Interviewer: The target is a nuclear transport factor 2 family protein from Planococcaceae: MKRVWWVFIVSLLVTGSAISTSKVSTSSNNEAETIIHQYINYITSKKWNEYVDLFHYDSEVHEDLLLYLNDQKNQFNREGIHGIQDMKLVSMEVTSDLEFSSKGDEVYDVLLDMKVHKPSEFYENGVSRHMFVFNRTSEGLQLETVYYKGVVQEN

The starting design is a 68-residue minibinder: SEERREALREKAKEIRIFLMRKFGINFDNIDEKTKQRFVKRIRAVAKDLFNLSDEETEEIVDLVLNLK

Structure prediction before any mutation:
Amino acid sequence: MKRVWWVFIVSLLVTGSAISTSKVSTSSNNEAETIIHQYINYITSKKWNEYVDLFHYDSEVHEDLLLYLNDQKNQFNREGIHGIQDMKLVSMEVTSDLEFSSKGDEVYDVLLDMKVHKPSEFYENGVSRHMFVFNRTSEGLQLETVYYKGVVQEN
Amino acid sequence: SEERREALREKAKEIRIFLMRKFGINFDNIDEKTKQRFVKRIRAVAKDLFNLSDEETEEIVDLVLNLK
Repeated sequence: MKRVWWVFIVSLLVTGSAISTSKVSTSSNNEAETIIHQYINYITSKKWNEYVDLFHYDSEVHEDLLLYLNDQKNQFNREGIHGIQDMKLVSMEVTSDLEFSSKGDEVYDVLLDMKVHKPSEFYENGVSRHMFVFNRTSEGLQLETVYYKGVVQEN
Repeated sequence: SEERREALREKAKEIRIFLMRKFGINFDNIDEKTKQRFVKRIRAVAKDLFNLSDEETEEIVDLVLNLK
């Protein structure tokens, strides 16, 4: 059996502290945290193929999203996802919200601090709440969708 | 709010224009079978790219397919 605490220690800084005997299901948190960081990185670096791959869409939807994301005219419209200049993970926790906890195998309440070029009704500057919905598959934890819950702290 | 509803309508127009341009689709004269093929695709674009609720996503799907 792989030792989950190896991954935990590496993920939380290689500090060598004694690992708690109440080993939380930290492998799921580590997987989710990794995917959330990939989500952030792919958006901010405009790696749209990698971004769309996170969701494991069927090929028709995958192609349409890439066509939209890579379309030259849509790229000049910085009111949507193309307008995100910076995004930082502020916090993540397993959600206690019963409405969302039933939407997937693991659902995280995530706070993201965003800077957007052209703030709009859909993308705003500040810290906003997002529900990251994951499902567990034979290939591992997979991102299903992200729900936007609004700005909780304006900047 | 009225500001957000107007913004939703504008995004629906953007998606509609994009689809007409890329696929040569005339949504003013489109059969129901072809509409159904685009529902899932419009939903994915709208939801993932514009931070929409489930209700807003379905509103945009309806607007793209049935409004100008």

Where do they meet?

Designer: Mainly along the binder's first two helices. The target offers hydrophobic surface at L65, L67, Y68 and F122, acidic residues including E60, D64, D71 and E79, and a strand carrying Y147 and Y148. Every structure and binding outcome here is computed, not measured.

Interviewer: With the start as our reference, what does the binder variant D48->V/L49->Q do?

Designer: In helix 2, D48 hydrogen-bonds to target Y57, while L49 rests against L65, Y68, L69 and I81. Predicted binding is greatly improved, and this becomes the reference. V48 nestles among target Y51, F55, Y57 and L65, and Q49 makes a backbone hydrogen bond with I81. Valine plausibly suits that hydrophobic pocket better than a charge does, but neither substitution can be credited alone.

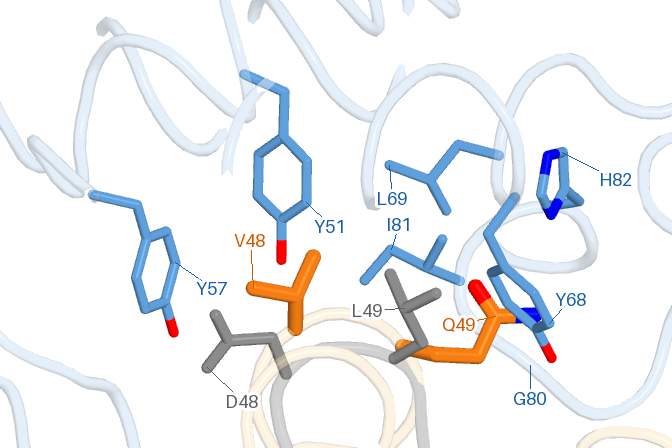
D48->V/L49->Q, with old side chains gray, new ones orange, and target residues including Y51, Y57, Y68 and I81 blue. These views use one predicted model apiece and draw its polar contacts as dashes; the text follows the consensus of the predictions, so the two can differ.

Interviewer: What about K11->E, in helix 1?

Designer: K11 forms a salt bridge with target E79 and lies against F122. The modelled interface deteriorates sharply, and the binder has no reliable placement. Repulsion from E79 is a likely cause.

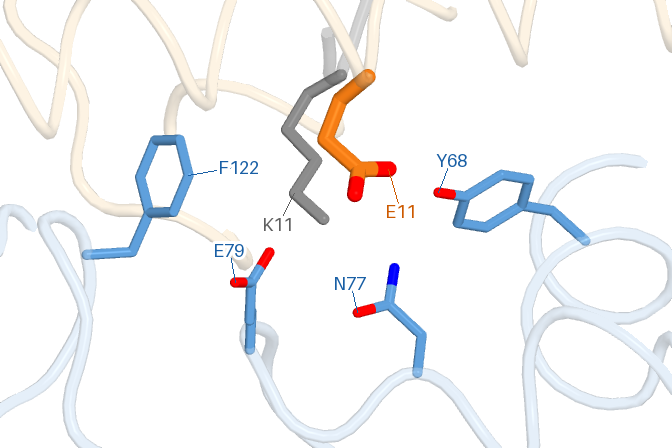
K11->E overlaid on the reference pose, near target N77, E79 and F122.

Interviewer: And A7->S?

Designer: A7, in helix 1, sits against target E121 and F122. Predicted binding is greatly reduced. Serine keeps both contacts, though binder K11 fits less closely against target E79. A hydroxyl may be costly to bury here, but the contacts hardly explain so large a loss.

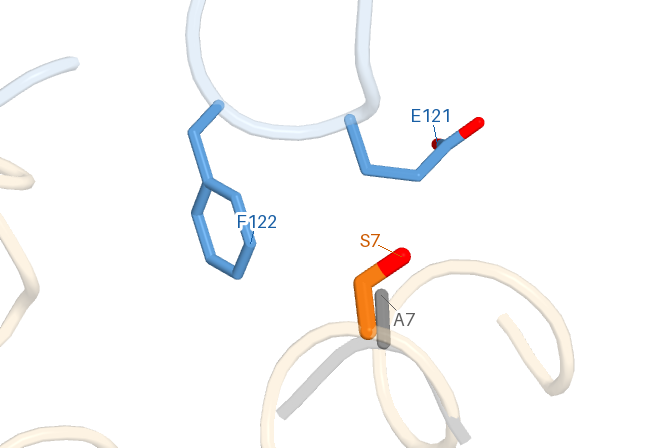
A7->S beside target E121 and F122.

Interviewer: What happens with N51->G, in the loop after helix 2?

Designer: N51 hydrogen-bonds to target Y39, lies along V146 to Y148, and pairs its backbone with Y148. The modelled interface improves, so glycine joins the reference. The backbone pairing survives, and binder F50 gains a backbone hydrogen bond to target Y123. Glycine's flexibility may let the loop meet the strand with less strain.

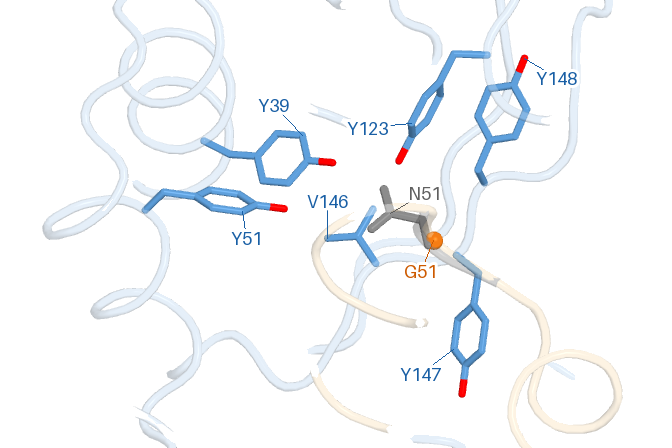
N51->G with target Y39, Y123 and V146 to Y148.

Interviewer: How does F18->R fare?

Designer: F18, in helix 1, covers target L67, Y68 and D71. Predicted binding is much reduced. Arginine hydrogen-bonds to target N74 but approaches the positive K73. Lost aromatic packing and charge repulsion probably outweigh the new bond.

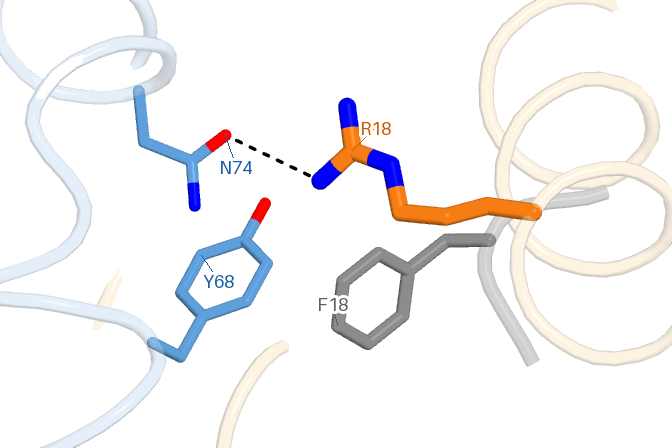
F18->R near target Y68 and N74, with the old binder overlaid on the new pose.

Interviewer: What about A7->W?

Designer: The alanine touches target E121 and F122. Here the modelled interface deteriorates. Tryptophan reaches only F122, while binder R4 loses its hydrogen bond to target E121 and binder L8 leaves F122. The large ring seems to crowd out its neighbours.

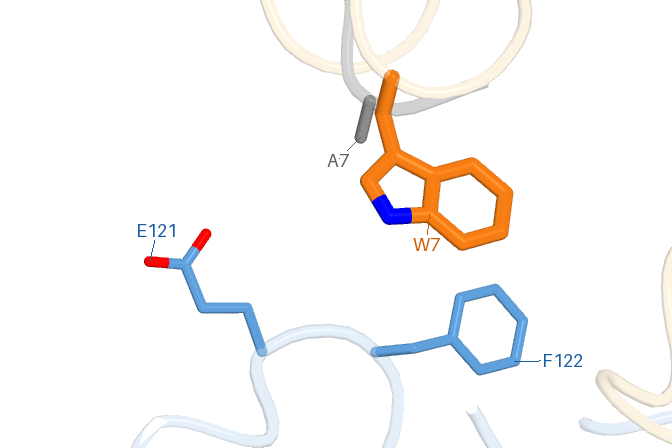
A7->W beside target E121 and F122.

Interviewer: And F18->L/R21->K together?

Designer: F18 lies over target L67, Y68 and D71, and R21, also in helix 1, forms a salt bridge with D71. Predicted binding is strongly reduced. Leucine only grazes Y68, and lysine finds no lasting partner. Both substitutions are conservative, but the smaller side chains may lack the reach; their effects cannot be separated.

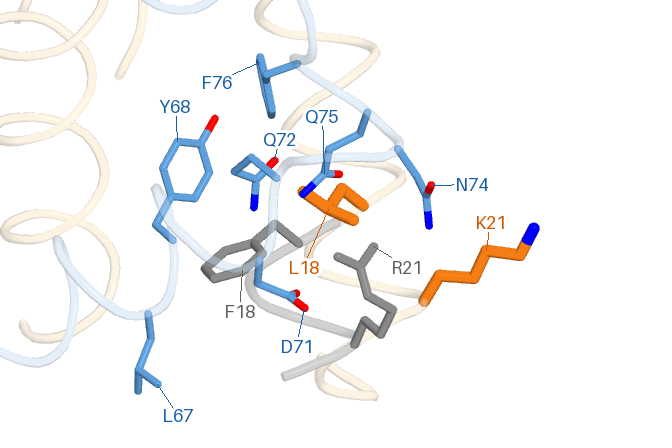
F18->L/R21->K with target L67, Y68, D71 and N74.

Interviewer: What does F18->K/F50->V do?

Designer: F18 has those same contacts. F50, ending helix 2, touches target G80 and F122 and bonds through its backbone to Y123. The modelled interface deteriorates severely, leaving no dependable pose. Removing two aromatic rings probably costs too much hydrophobic contact, though either change could dominate.

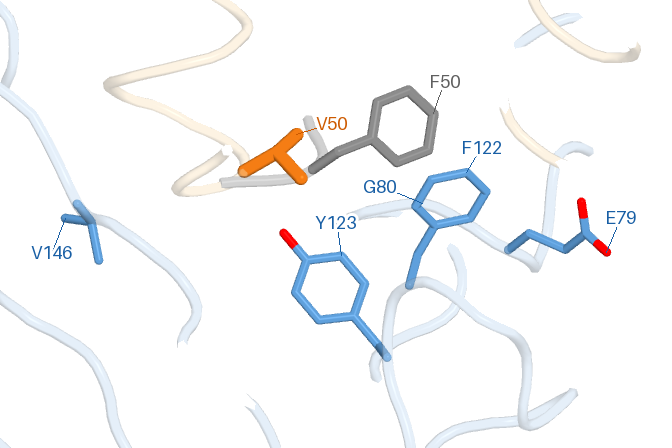
F50->V overlaid on the reference pose, near target G80, F122 and Y123.

Interviewer: How about K22->T?

Designer: K22, in helix 1, pairs with the charge of target D71. Predicted binding is greatly reduced, and the binder's position becomes uncertain. Threonine removes the charge and is a poorer helix former, either of which might matter.

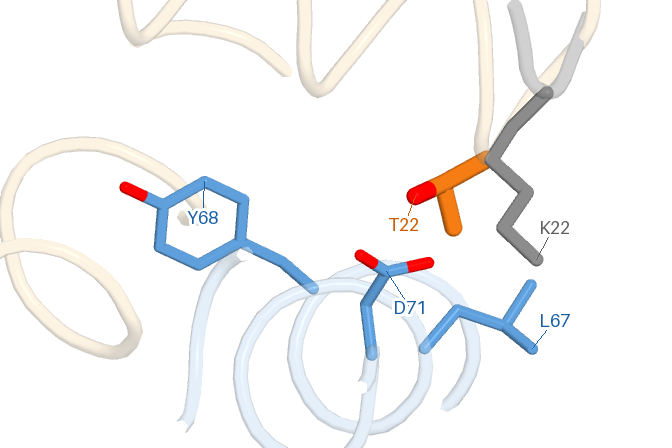
K22->T overlaid on the reference pose, near target L67, Y68 and D71.

Interviewer: And G51->F?

Designer: G51 makes just its backbone bond with target Y148. The modelled interface deteriorates markedly. Phenylalanine keeps that bond and leans on target Y123 and Y148, but binder K11 and E14 lose their hydrogen bonds to target N77. Accommodating the ring may disturb helix 1.

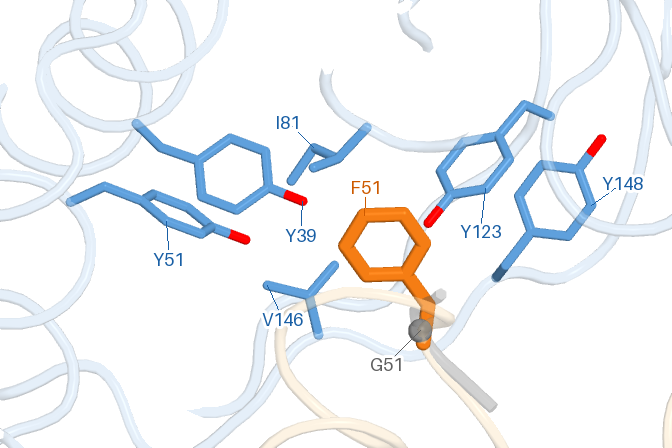
G51->F among target Y39, Y123, V146 and Y148.

Interviewer: What comes of Q49->E?

Designer: Q49 hydrogen-bonds to target Y68, touches G80 and I81, and bonds through its backbone to I81 and Y123. Predicted binding is essentially unchanged, and the reference keeps glutamine. Glutamate preserves the packing and backbone bonds, trading the Y68 hydrogen bond for another to I81. Their shared shape may matter more than charge.

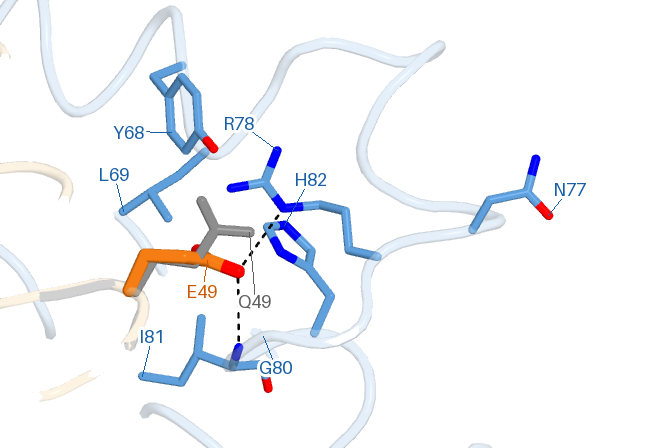
Q49->E with target Y68, G80 and I81.

Interviewer: What about R41->L, in helix 2?

Designer: R41 forms salt bridges with target E60 and D64. Predicted binding is improved, making this the reference. Leucine settles against target D64 and L65, while binder R37 now bridges to both acids. The likely benefit is added hydrophobic contact while a neighbour supplies the charge pairing.

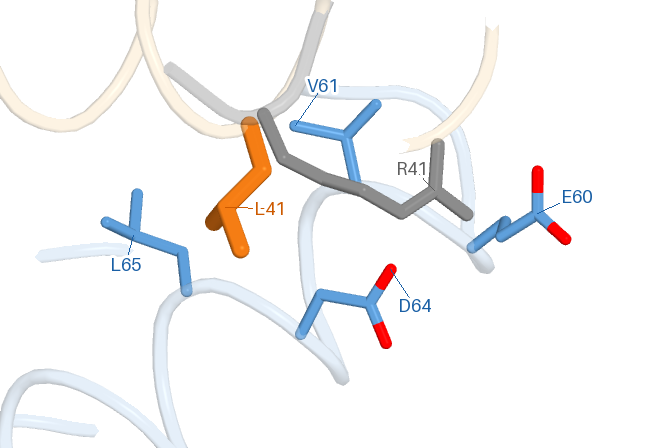
R41->L with target E60, V61, D64 and L65.

Interviewer: And F18->D/V48->K?

Designer: F18 covers the target patch around Y68, and V48 fills the pocket of Y51, F55, Y57 and L65. The modelled interface deteriorates greatly. The binder adopts another pose, with D18 brushing target V146 and K48 pairing with target E144. Presumably the charges are poorly suited to the original hydrophobic sites.

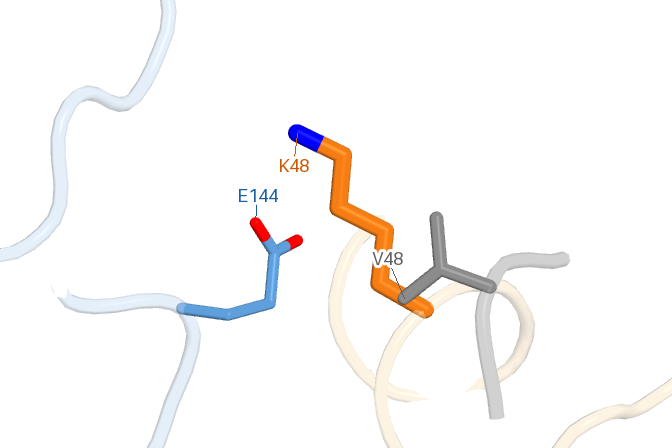
V48->K near target E144, with the old binder overlaid on the new pose.

Interviewer: How does R37->K/V45->Y compare?

Designer: In helix 2, R37 bridges to target E60 and D64, and V45 touches target Y68. Predicted binding is reduced. Lysine keeps only E60, and tyrosine adds a contact with target L65 as binder L41 loses its own. Either the missing salt bridge or crowding could be responsible.

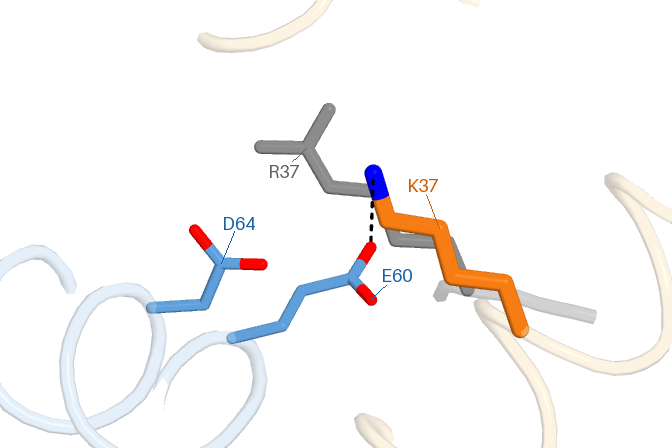
R37->K beside target E60 and D64.

Interviewer: What happens with K11->M/G51->D?

Designer: K11 meets target E79 and F122, and G51 bonds to target Y148. The modelled interface deteriorates steeply. In a different pose, methionine has no stable contact and aspartate pairs with target K103. Losing the E79 salt bridge and constraining the loop may both contribute.

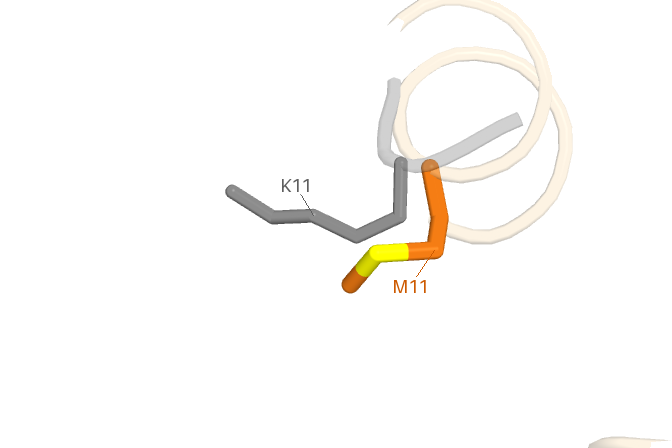
K11->M, with the old binder overlaid on the new pose and no target residue near enough to draw.

Interviewer: And G51->N, restoring the starting residue?

Designer: Glycine pairs its backbone with target Y148. With asparagine, predicted binding is reduced. The binder sits differently and N51 holds no consistent contact, which supports the idea that this loop works best without a side chain here.

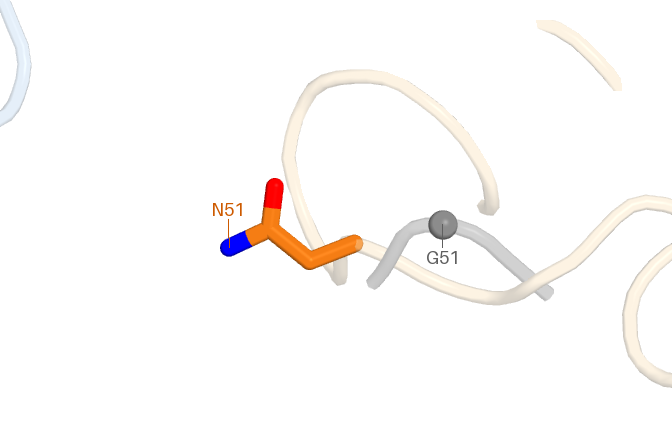
G51->N, with the old binder overlaid on the new pose and no target residue near enough to draw.

Interviewer: What does K47->S do?

Designer: K47, in helix 2, rests on target Y147. Predicted binding is about unchanged, so lysine stays. Serine lightly brushes target Y57, T145 and V146, suggesting that the long side chain contributes little.

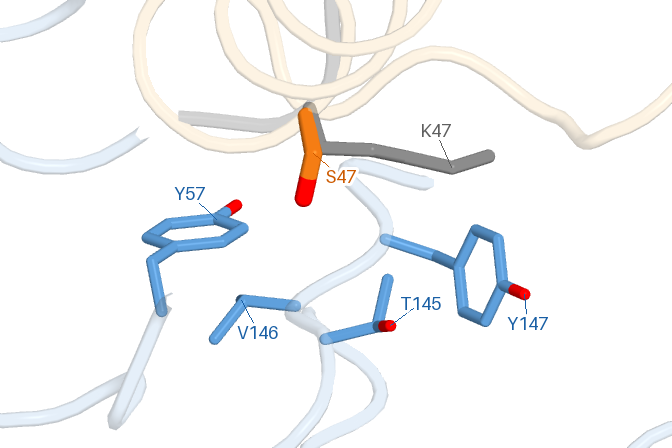
K47->S with target Y57 and T145 to Y147.

Interviewer: And K47->S/V48->R?

Designer: K47 touches target Y147, and V48 occupies the pocket around target F55. The modelled interface deteriorates. The pose changes, with serine detached and arginine bridging to target E144. Since K47->S alone is neutral, V48->R is the likely cause, probably being too long and polar for the pocket.

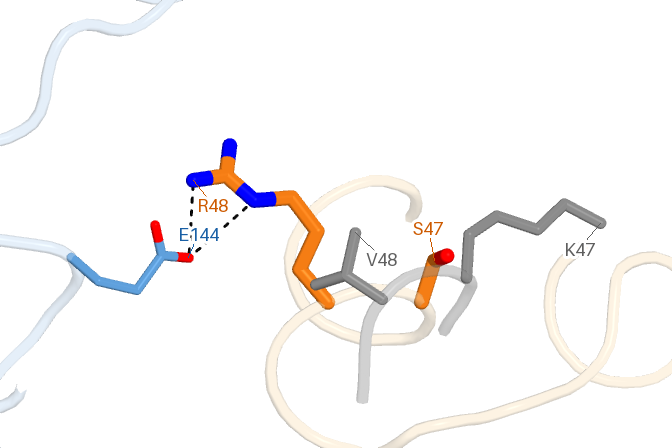
K47->S/V48->R near target E144, with the old binder overlaid on the new pose.

Interviewer: What about D54->K, in helix 3?

Designer: D54 forms a salt bridge with target K103 and a hydrogen bond with Y147. Predicted binding is reduced. The binder shifts and lysine finds no regular partner, plausibly because K103 now repels it.

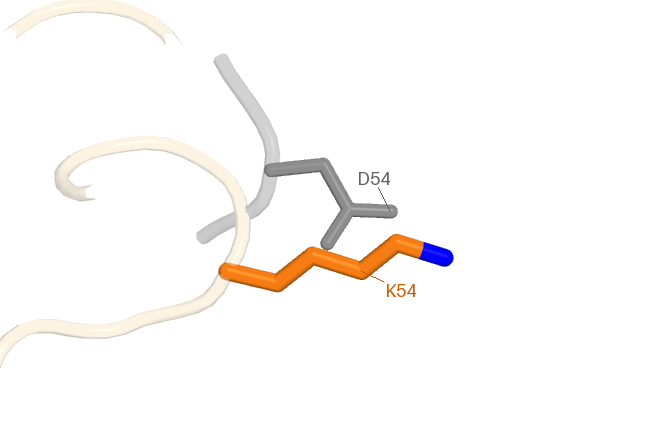
D54->K, with the old binder overlaid on the new pose and no target residue near enough to draw.

Interviewer: Which design ranks best overall?

Designer: The one carrying R41->L/D48->V/L49->Q/N51->G. Its interface is confidently modelled, and predicted binding is greatly improved over the start.

Its sequence is: SEERREALREKAKEIRIFLMRKFGINFDNIDEKTKQRFVKLIRAVAKVQFGLSDEETEEIVDLVLNLK

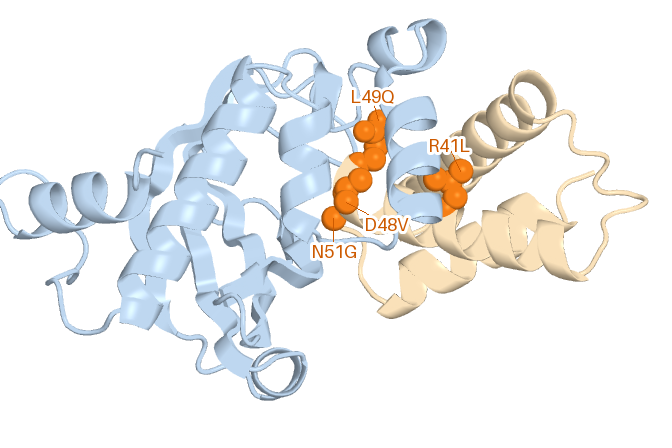
The whole complex, with the target pale blue, the binder pale orange, and side chains that differ from the start as orange spheres.

Interviewer: So what does this target want from a binder?

Designer: The predictions favor hydrophobic contacts edged by complementary charges. On the binder, that means valine at 48 for the target's aromatic pocket, leucine at 41 against target L65, and phenylalanine at 18 over target L67 and Y68. Binder F50 may help too, though it changes only in a pair. Position 49 accepts glutamine or glutamate, and 47 tolerates serine.

The favored charges are positive at binder 11 for target E79, at 22 and perhaps 21 near D71, and probably at 37 for E60 and D64, with a negative charge at 54 for K103. Alanine at 7 and glycine at 51 fare best among the residues tried. The predictions argue against enlarging those two, reversing the charge at 11 or 54, or putting charges at 18 or 48.